The target is a PilT protein domain protein from Actinomycetota.

Target sequence: MRLLLDTHVVLWQLSGQRQLGDGARAAIAAAEELAFSVVSYAEIGVKAGVGKLTVPDDLDTHVANAGIRMLGLSAAHGLAVAKLPLHHRDPFDRLLIAQAREEGYTLLSADRRVRAYDVPVLDPLT

Starting nanobody, numbered sequentially along the chain: DVQLVESGGGLVQPGGSLRLSCAASGFTFSSNMMGWFRQAPGKEREFIGAISANGLITYYEVSEKGRFTISRDNSKNTLYLQMNSLRPEDTAVYYCAAVRLDFDTVDVDYWGQGTLVTVSS

Backbone model:
Amino acid sequence: MRLLLDTHVVLWQLSGQRQLGDGARAAIAAAEELAFSVVSYAEIGVKAGVGKLTVPDDLDTHVANAGIRMLGLSAAHGLAVAKLPLHHRDPFDRLLIAQAREEGYTLLSADRRVRAYDVPVLDPLT
Amino acid sequence: DVQLVESGGGLVQPGGSLRLSCAASGFTFSSNMMGWFRQAPGKEREFIGAISANGLITYYEVSEKGRFTISRDNSKNTLYLQMNSLRPEDTAVYYCAAVRLDFDTVDVDYWGQGTLVTVSS
């Protein structure tokens, strides 16, 4: 299973704020690949810029040291957003969903709104 | 018994700075996300922000960015709030809290006693 971790999951994992469920931990341990998107870094940057969030300056190094590879954003990923139904309007979530569909990832996300899309989703809390 | 005891409150002039401390005991401080709230006279208690247990990630209400900084020292079981550029509107009782932050909600596990900050000429 190739897992694309959403922004909250990585922040929880790095901070120790929220414990992953037993199923999610087993899936991460068995995963062929763990990925974290540059789209999530952009989301973090937007939140930090408006004062909602502070993270370490070397967050990307912390993520890489956890064995999580960086997933780049392609033109195909961006254009694929147009094919998604309009279940919600968050552009970062829609880009992550498009990336997961185009690249064959299962998205690790607790957000119930993501489940409305045609993408495999695993709950990080169970 | 869990205790959260704030200190450092007092009278400060507009434009001034103040650092609040919160001494924690009776629980594992280093395993808990900690936060600050305030309650101005006649208003509901409002969330200021929170810091993760390991101190790597802080969350703030947008209106407080750039003026307030939350930090912690796990070796001293102490939470801090640095407040700069204080305004009369910042006059409130400030509360330390052990919290859980999930998406769009803040749940409080333990409350502090509060310390009064007065911003006045």

Nothing here is measured: all structures and effects on binding are computed predictions.

## Variant 1

Does Asn54→Gln in CDR2 reduce the binder's affinity for the target?

Result: Yes, predicted affinity decreases. Asn54 rests against target Ser15 and hydrogen-bonds to the backbone of Leu14 and Ser15. Glutamine's extra carbon may push the amide out of position, although the variant cannot be placed reliably. The starting design remains the incumbent, the best so far.

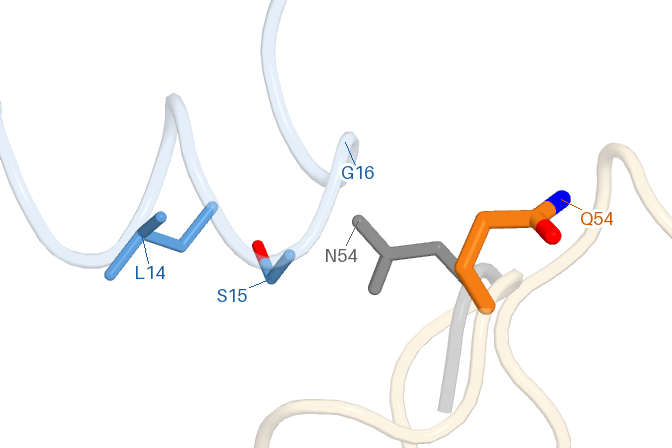
Asn54→Gln beside target Leu14, Ser15 and Gly16, with the old side chain gray, the new one orange and target residues blue. Here and below, any dashes link polar atoms that lie close in one sampled model; a bond that most other predictions lack is treated as absent in the text.

## Variant 2

How does Tyr59→Arg in CDR2 affect the thermodynamic favourability of binding?

Result: It is predicted to fall sharply. Tyr59 lies against target Leu53 and hydrogen-bonds to Gln17. Flexible, charged arginine probably substitutes poorly for that ring and hydroxyl, but no dependable structure emerges to confirm this.

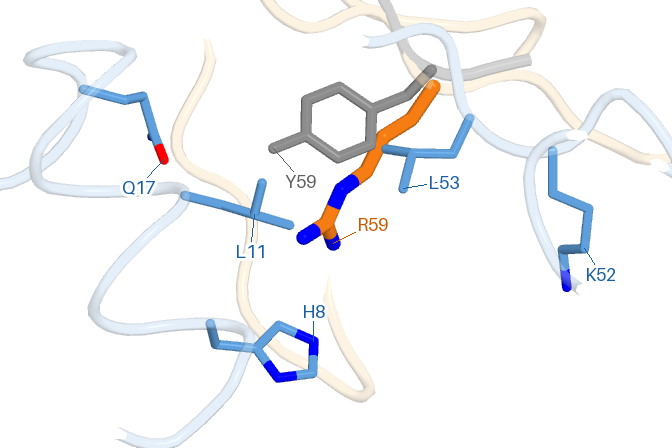
Tyr59→Arg near target Gln17, Lys52 and Leu53.

## Variant 3

Is binding diminished by Ser52→Tyr in CDR2?

Result: No; predicted binding is enhanced, and this becomes the incumbent. Serine only grazes target Ser15, whereas the larger ring reaches Leu11, Ser15 and Gln17. The binder also shifts: its Ser31 and Asn32 engage target Arg18, while its Asp102 loses a salt bridge to that residue. The gain may reflect the ring, the shift or both.

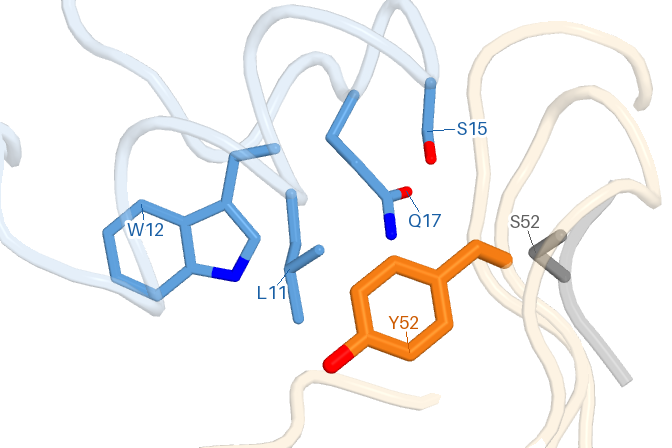
Ser52→Tyr among target Leu11, Trp12, Ser15 and Gln17.

## Variant 4

Would you keep or drop a variant combining Ser31→Trp in CDR1 with Tyr52→Met and Asn54→Tyr in CDR2?

Result: Drop it; modelled binding suffers greatly. In the incumbent, these positions meet target Arg18, Leu11, Leu14, Ser15 and Gln17. Two new bulky rings may crowd that surface, but the variant's placement is uncertain and no single replacement can be blamed.

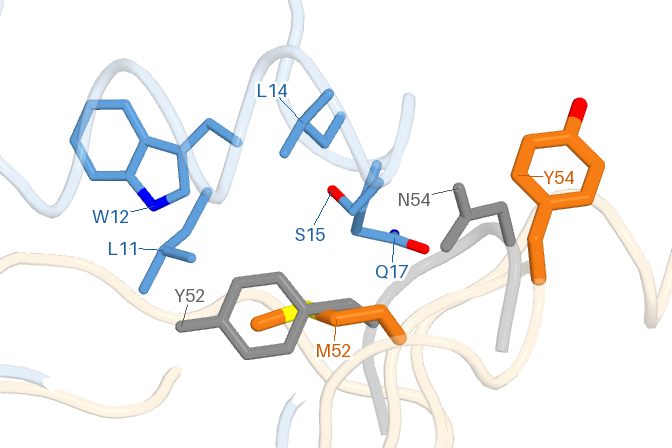
Tyr52→Met and Asn54→Tyr near target Leu11, Leu14, Ser15 and Gln17.

## Variant 5

Are Ser31→Asp in CDR1 and Asp102→Gly and Phe103→Tyr in CDR3 tolerated without loss of affinity?

Result: Yes, predicted affinity even improves, and all three enter the incumbent. Phe103 sits against target residues including His8, Leu11 and Leu53. Tyr103 instead settles among target Asp6, His8, Ala110 and Asp111, hydrogen-bonding to Asp6 and the Ala110 backbone. That polar setting plausibly suits its hydroxyl.

Binder Asp102 only brushes target His8, whereas the Gly102 backbone hydrogen-bonds to it. Binder position 31 trades a backbone hydrogen bond with target Arg18 for packing against it. This variant alone cannot apportion the credit.

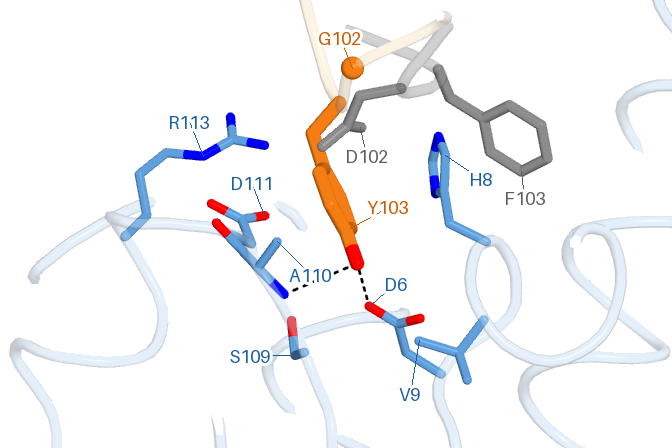
Phe103→Tyr and Asp102→Gly near target Asp6, His8, Ala110 and Asp111, with the old binder overlaid on the new pose.

## Variant 6

How would Leu56→Gly in CDR2, with Arg100→Glu and Tyr103→Asn in CDR3, change engagement with the target?

Result: They greatly weaken predicted engagement. Gly56 largely gives up leucine's contact with target Pro56, and Glu100 scarcely reaches arginine's partner, target Gln19. Asn103 retains only target Asp111, losing tyrosine's hydrogen bonds. The shorter side chains probably leave too much surface uncovered.

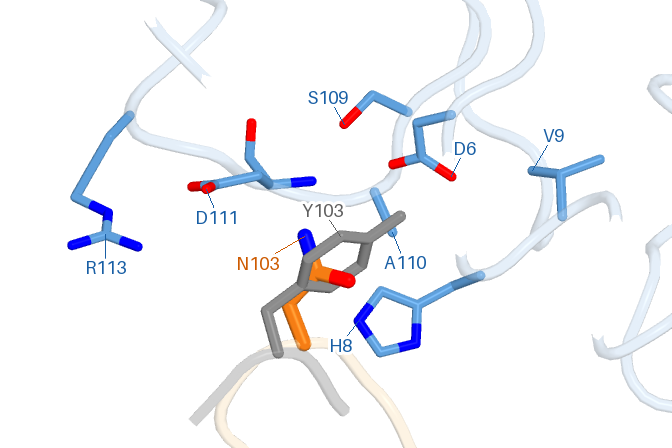
Tyr103→Asn near target Asp6, His8, Ala110 and Asp111.

## Variant 7

Does Leu56→Ile reduce the binder's affinity?

Result: Yes, predicted affinity drops steeply. Both isomers touch target Pro56, but binder Asn54 loses its hydrogen bond to the target's Leu14 backbone, and binder Tyr103 switches from target Asp6 to Asp90. Branching closer to the backbone may disturb how CDR2 sits, with consequences across the interface.

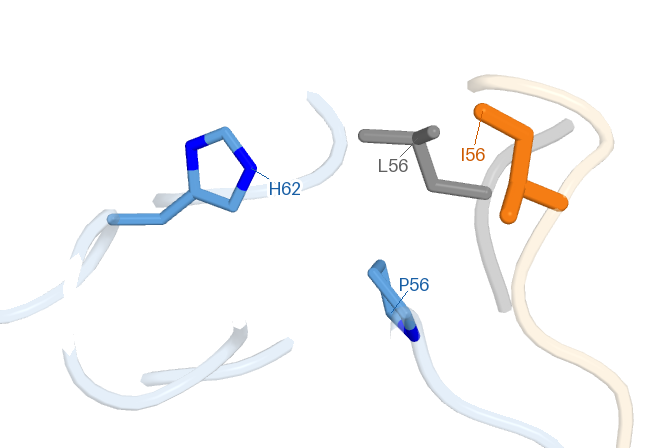
Leu56→Ile beside target Pro56 and His62.

## Variant 8

How does Asp104→Ile in CDR3 affect the favourability of binding?

Result: Computed favourability goes down substantially. Asp104 forms a salt bridge with target Arg113, while uncharged isoleucine finds no lasting partner. Losing that charge pair apparently outweighs new hydrogen bonds from binder Asn54 and Tyr103.

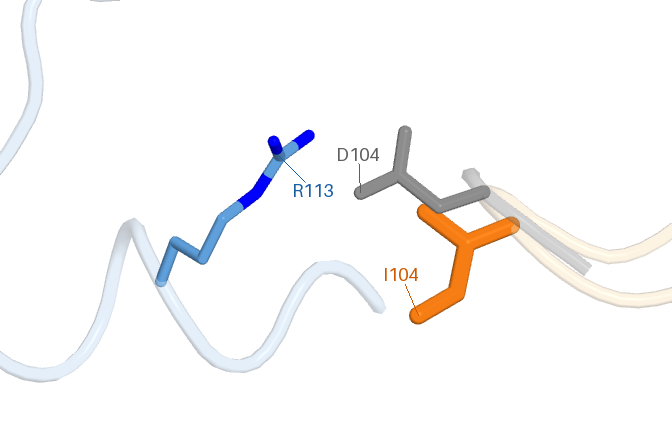
Asp104→Ile beside target Arg113.

## Variant 9

Is binding diminished in the Tyr103→Ile variant?

Result: Yes, predicted binding is diminished. Isoleucine still meets target His8 and Asp111, but its hydrocarbon side chain cannot reproduce tyrosine's hydrogen bonds to Asp6 and the Ala110 backbone, which probably explains the decline.

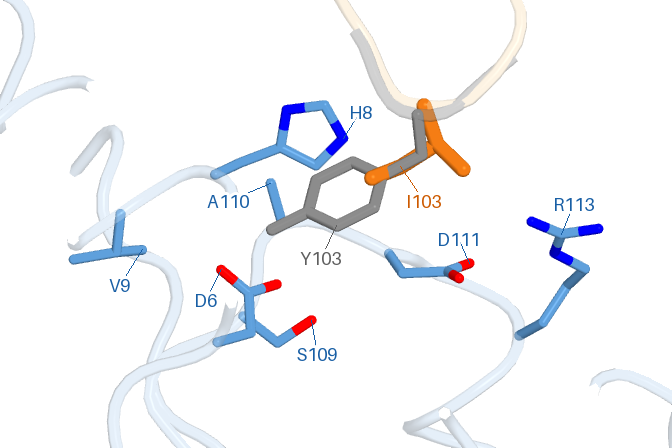
Tyr103→Ile among target Asp6, His8, Ala110 and Asp111.

## Variant 10

Would you keep the Leu56→Tyr variant or drop it?

Result: Drop it; binding is expected to suffer. Tyrosine leans on target Pro56 just as leucine does, so the contacts do not explain the loss.

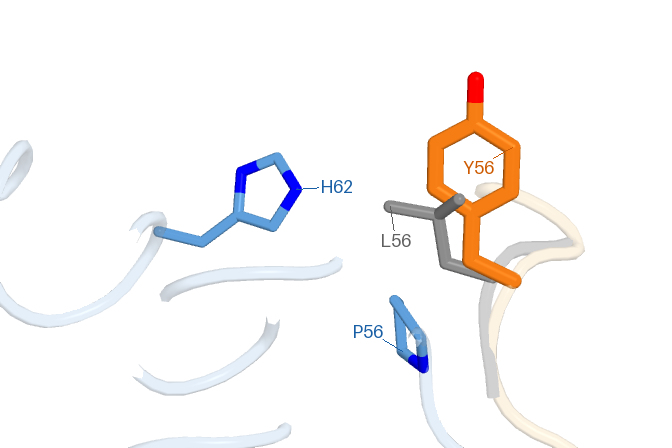
Leu56→Tyr beside target Pro56 and His62.

## Variant 11

Are Met33→Trp, Leu56→Phe and Arg100→Thr, one in each CDR, tolerated without loss of affinity?

Result: No, much predicted affinity is lost. Trp33 keeps methionine's partner, target Gln17, and adds Trp12. Phe56 reaches target Leu14 and His62 as well as Pro56. However, Thr100 hardly meets target Gln19, and binder Tyr52 and Ala53 lose interactions with target Gln17. The larger rings may gain contact at their neighbours' expense, though no replacement is isolated.

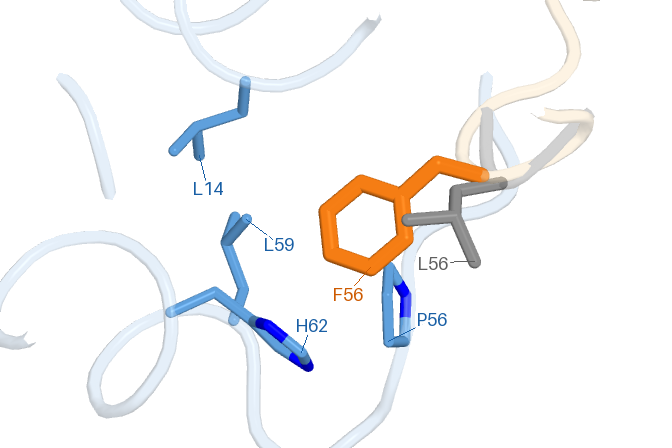
Leu56→Phe among target Leu14, Pro56, Leu59 and His62.

## Variant 12

How would Tyr103→Phe change the binder's engagement?

Result: It weakens modelled engagement. The ring stays against target His8 and Asp111 and now meets Asp93 and Arg113, but the hydrogen bonds to Asp6 and Ala110 disappear. Because only the hydroxyl is removed, this suggests that it contributes to the gain in variant 5.

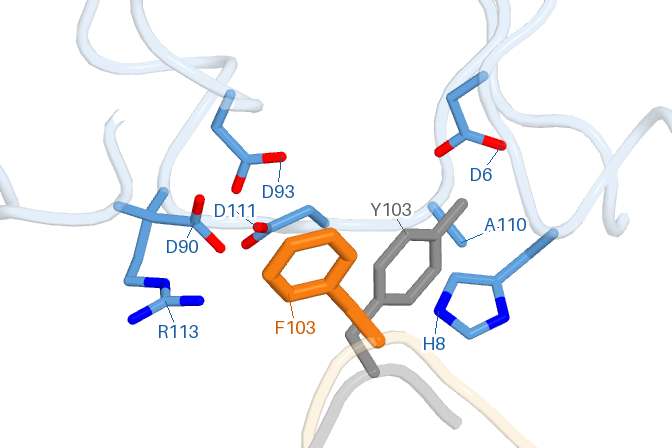
Tyr103→Phe near target Asp6, His8, Asp93, Asp111 and Arg113.

## Variant 13

Does Asn54→Thr reduce affinity for the target?

Result: Yes, computed affinity decreases. Threonine still touches target Ser15 but loses the hydrogen bonds to the Leu14 and Ser15 backbone. Since glutamine also fares worse, the site seems to prefer an amide at asparagine's reach.

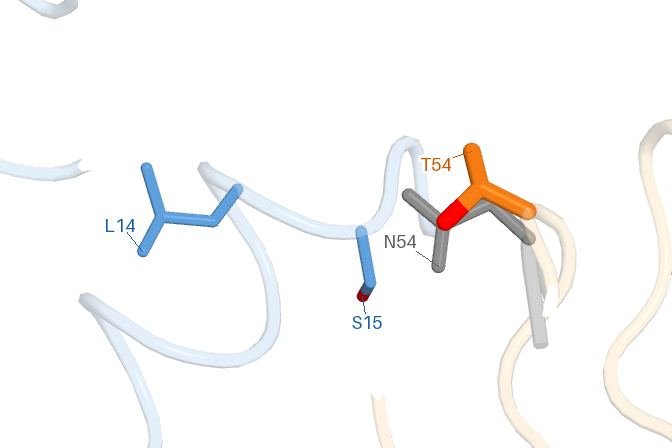
Asn54→Thr beside target Leu14 and Ser15.

## Variant 14

Is binding diminished in the Tyr52→Ser variant?

Result: No; predicted binding is enhanced, making this the incumbent. Serine keeps target Ser15 while giving up Leu11 and Gln17. Binder Ala53 and Asn54 gain hydrogen bonds to the target's Ser15 backbone, and binder Leu56 reaches target His62.

This reverses variant 3, but against a different background. With positions 31, 102 and 103 replaced, a small residue may let CDR2 settle closer.

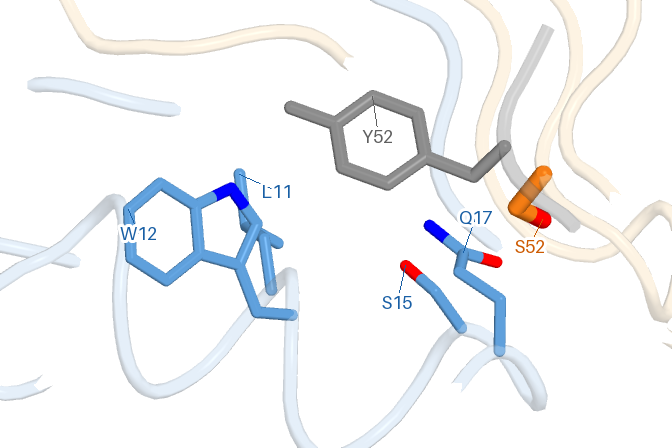
Tyr52→Ser among target Leu11, Trp12, Ser15 and Gln17.

## Variant 15

Would you keep or drop the CDR3 combination Leu101→Lys, Tyr103→Trp and Asp104→Gly?

Result: Drop it; predicted binding suffers badly. Lys101 retains the backbone hydrogen bond to target Gln19 and adds one to Trp12. Binder position 104 has no stable contact before or after. Trp103 spreads onto target Val9 and Pro124 but lacks tyrosine's hydrogen bonds. Their loss, or a loop loosened by glycine, could be responsible.

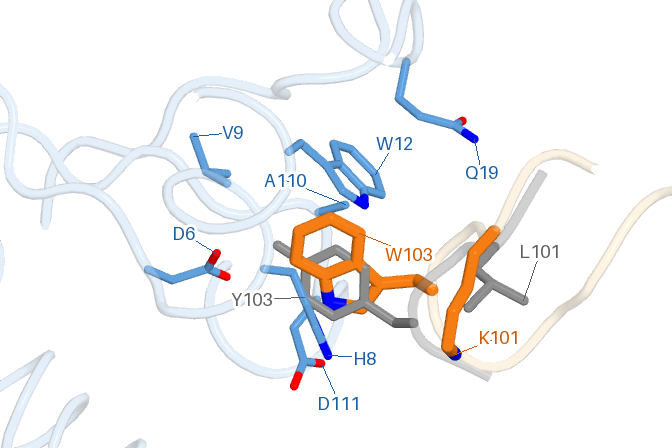
Tyr103→Trp and Leu101→Lys near target Asp6, Trp12, Gln19 and Ala110.

## Variant 16

Are Ala53→Gly in CDR2 and Leu101→Asn and Tyr103→Phe in CDR3 tolerated without loss of affinity?

Result: No, the predicted loss is large. Gly53 gives up alanine's backbone hydrogen bonds with target Ser15 and Gln17. Asn101 touches target Trp12 instead of bonding to Gln19. Phe103 lies against target His8, Leu11 and Trp12, leaving Asp6 and Ala110. Both loops appear to lose their anchoring.

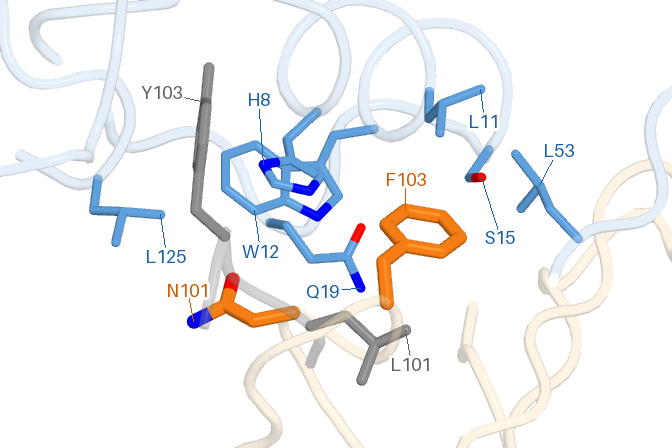
Tyr103→Phe and Leu101→Asn near target His8, Leu11, Trp12 and Gln19, with the old binder overlaid on the new pose.

## Which design ranks highest?

Variant 14 does, with far better predicted binding than the start. It carries Ser31→Asp, Asp102→Gly and Phe103→Tyr, with serine again at position 52.

Final sequence: DVQLVESGGGLVQPGGSLRLSCAASGFTFSDNMMGWFRQAPGKEREFIGAISANGLITYYEVSEKGRFTISRDNSKNTLYLQMNSLRPEDTAVYYCAAVRLGYDTVDVDYWGQGTLVTVSS

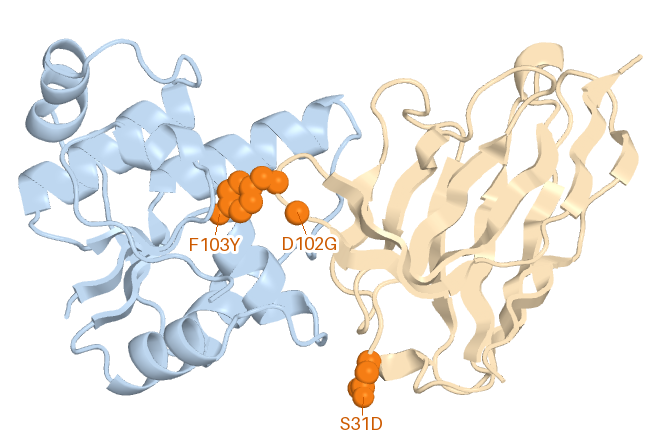
The final complex, with the target pale blue, the binder pale orange and side chains that differ from the start as orange spheres.

## What does this target want from a binder?

In CDR3, the predictions favour Tyr103, whose ring packs against target His8 and Trp12 while its hydroxyl can bond to Asp6 and the Ala110 backbone. Binder Asp104 is preferred to isoleucine, although its salt bridge does not persist in the final design. Binder Gly102 and CDR1's Asp31 accompany a gain but are never tested alone.

In CDR2, they favour compact Ser52, Ala53 and Asn54 against the target's Leu14 to Gln17 stretch, with the choice at 52 depending on the rest of the binder. They also favour leucine at 56 against target Pro56 and tyrosine at 59 against target Leu53, flanked by backbone hydrogen bonds from binder Thr58 and Tyr60.

They argue against changing Asn54's reach, reshaping Leu56, putting arginine at 59 or removing Tyr103's hydroxyl. Variants that gain bulk and contact while giving up hydrogen bonds can rank far worse.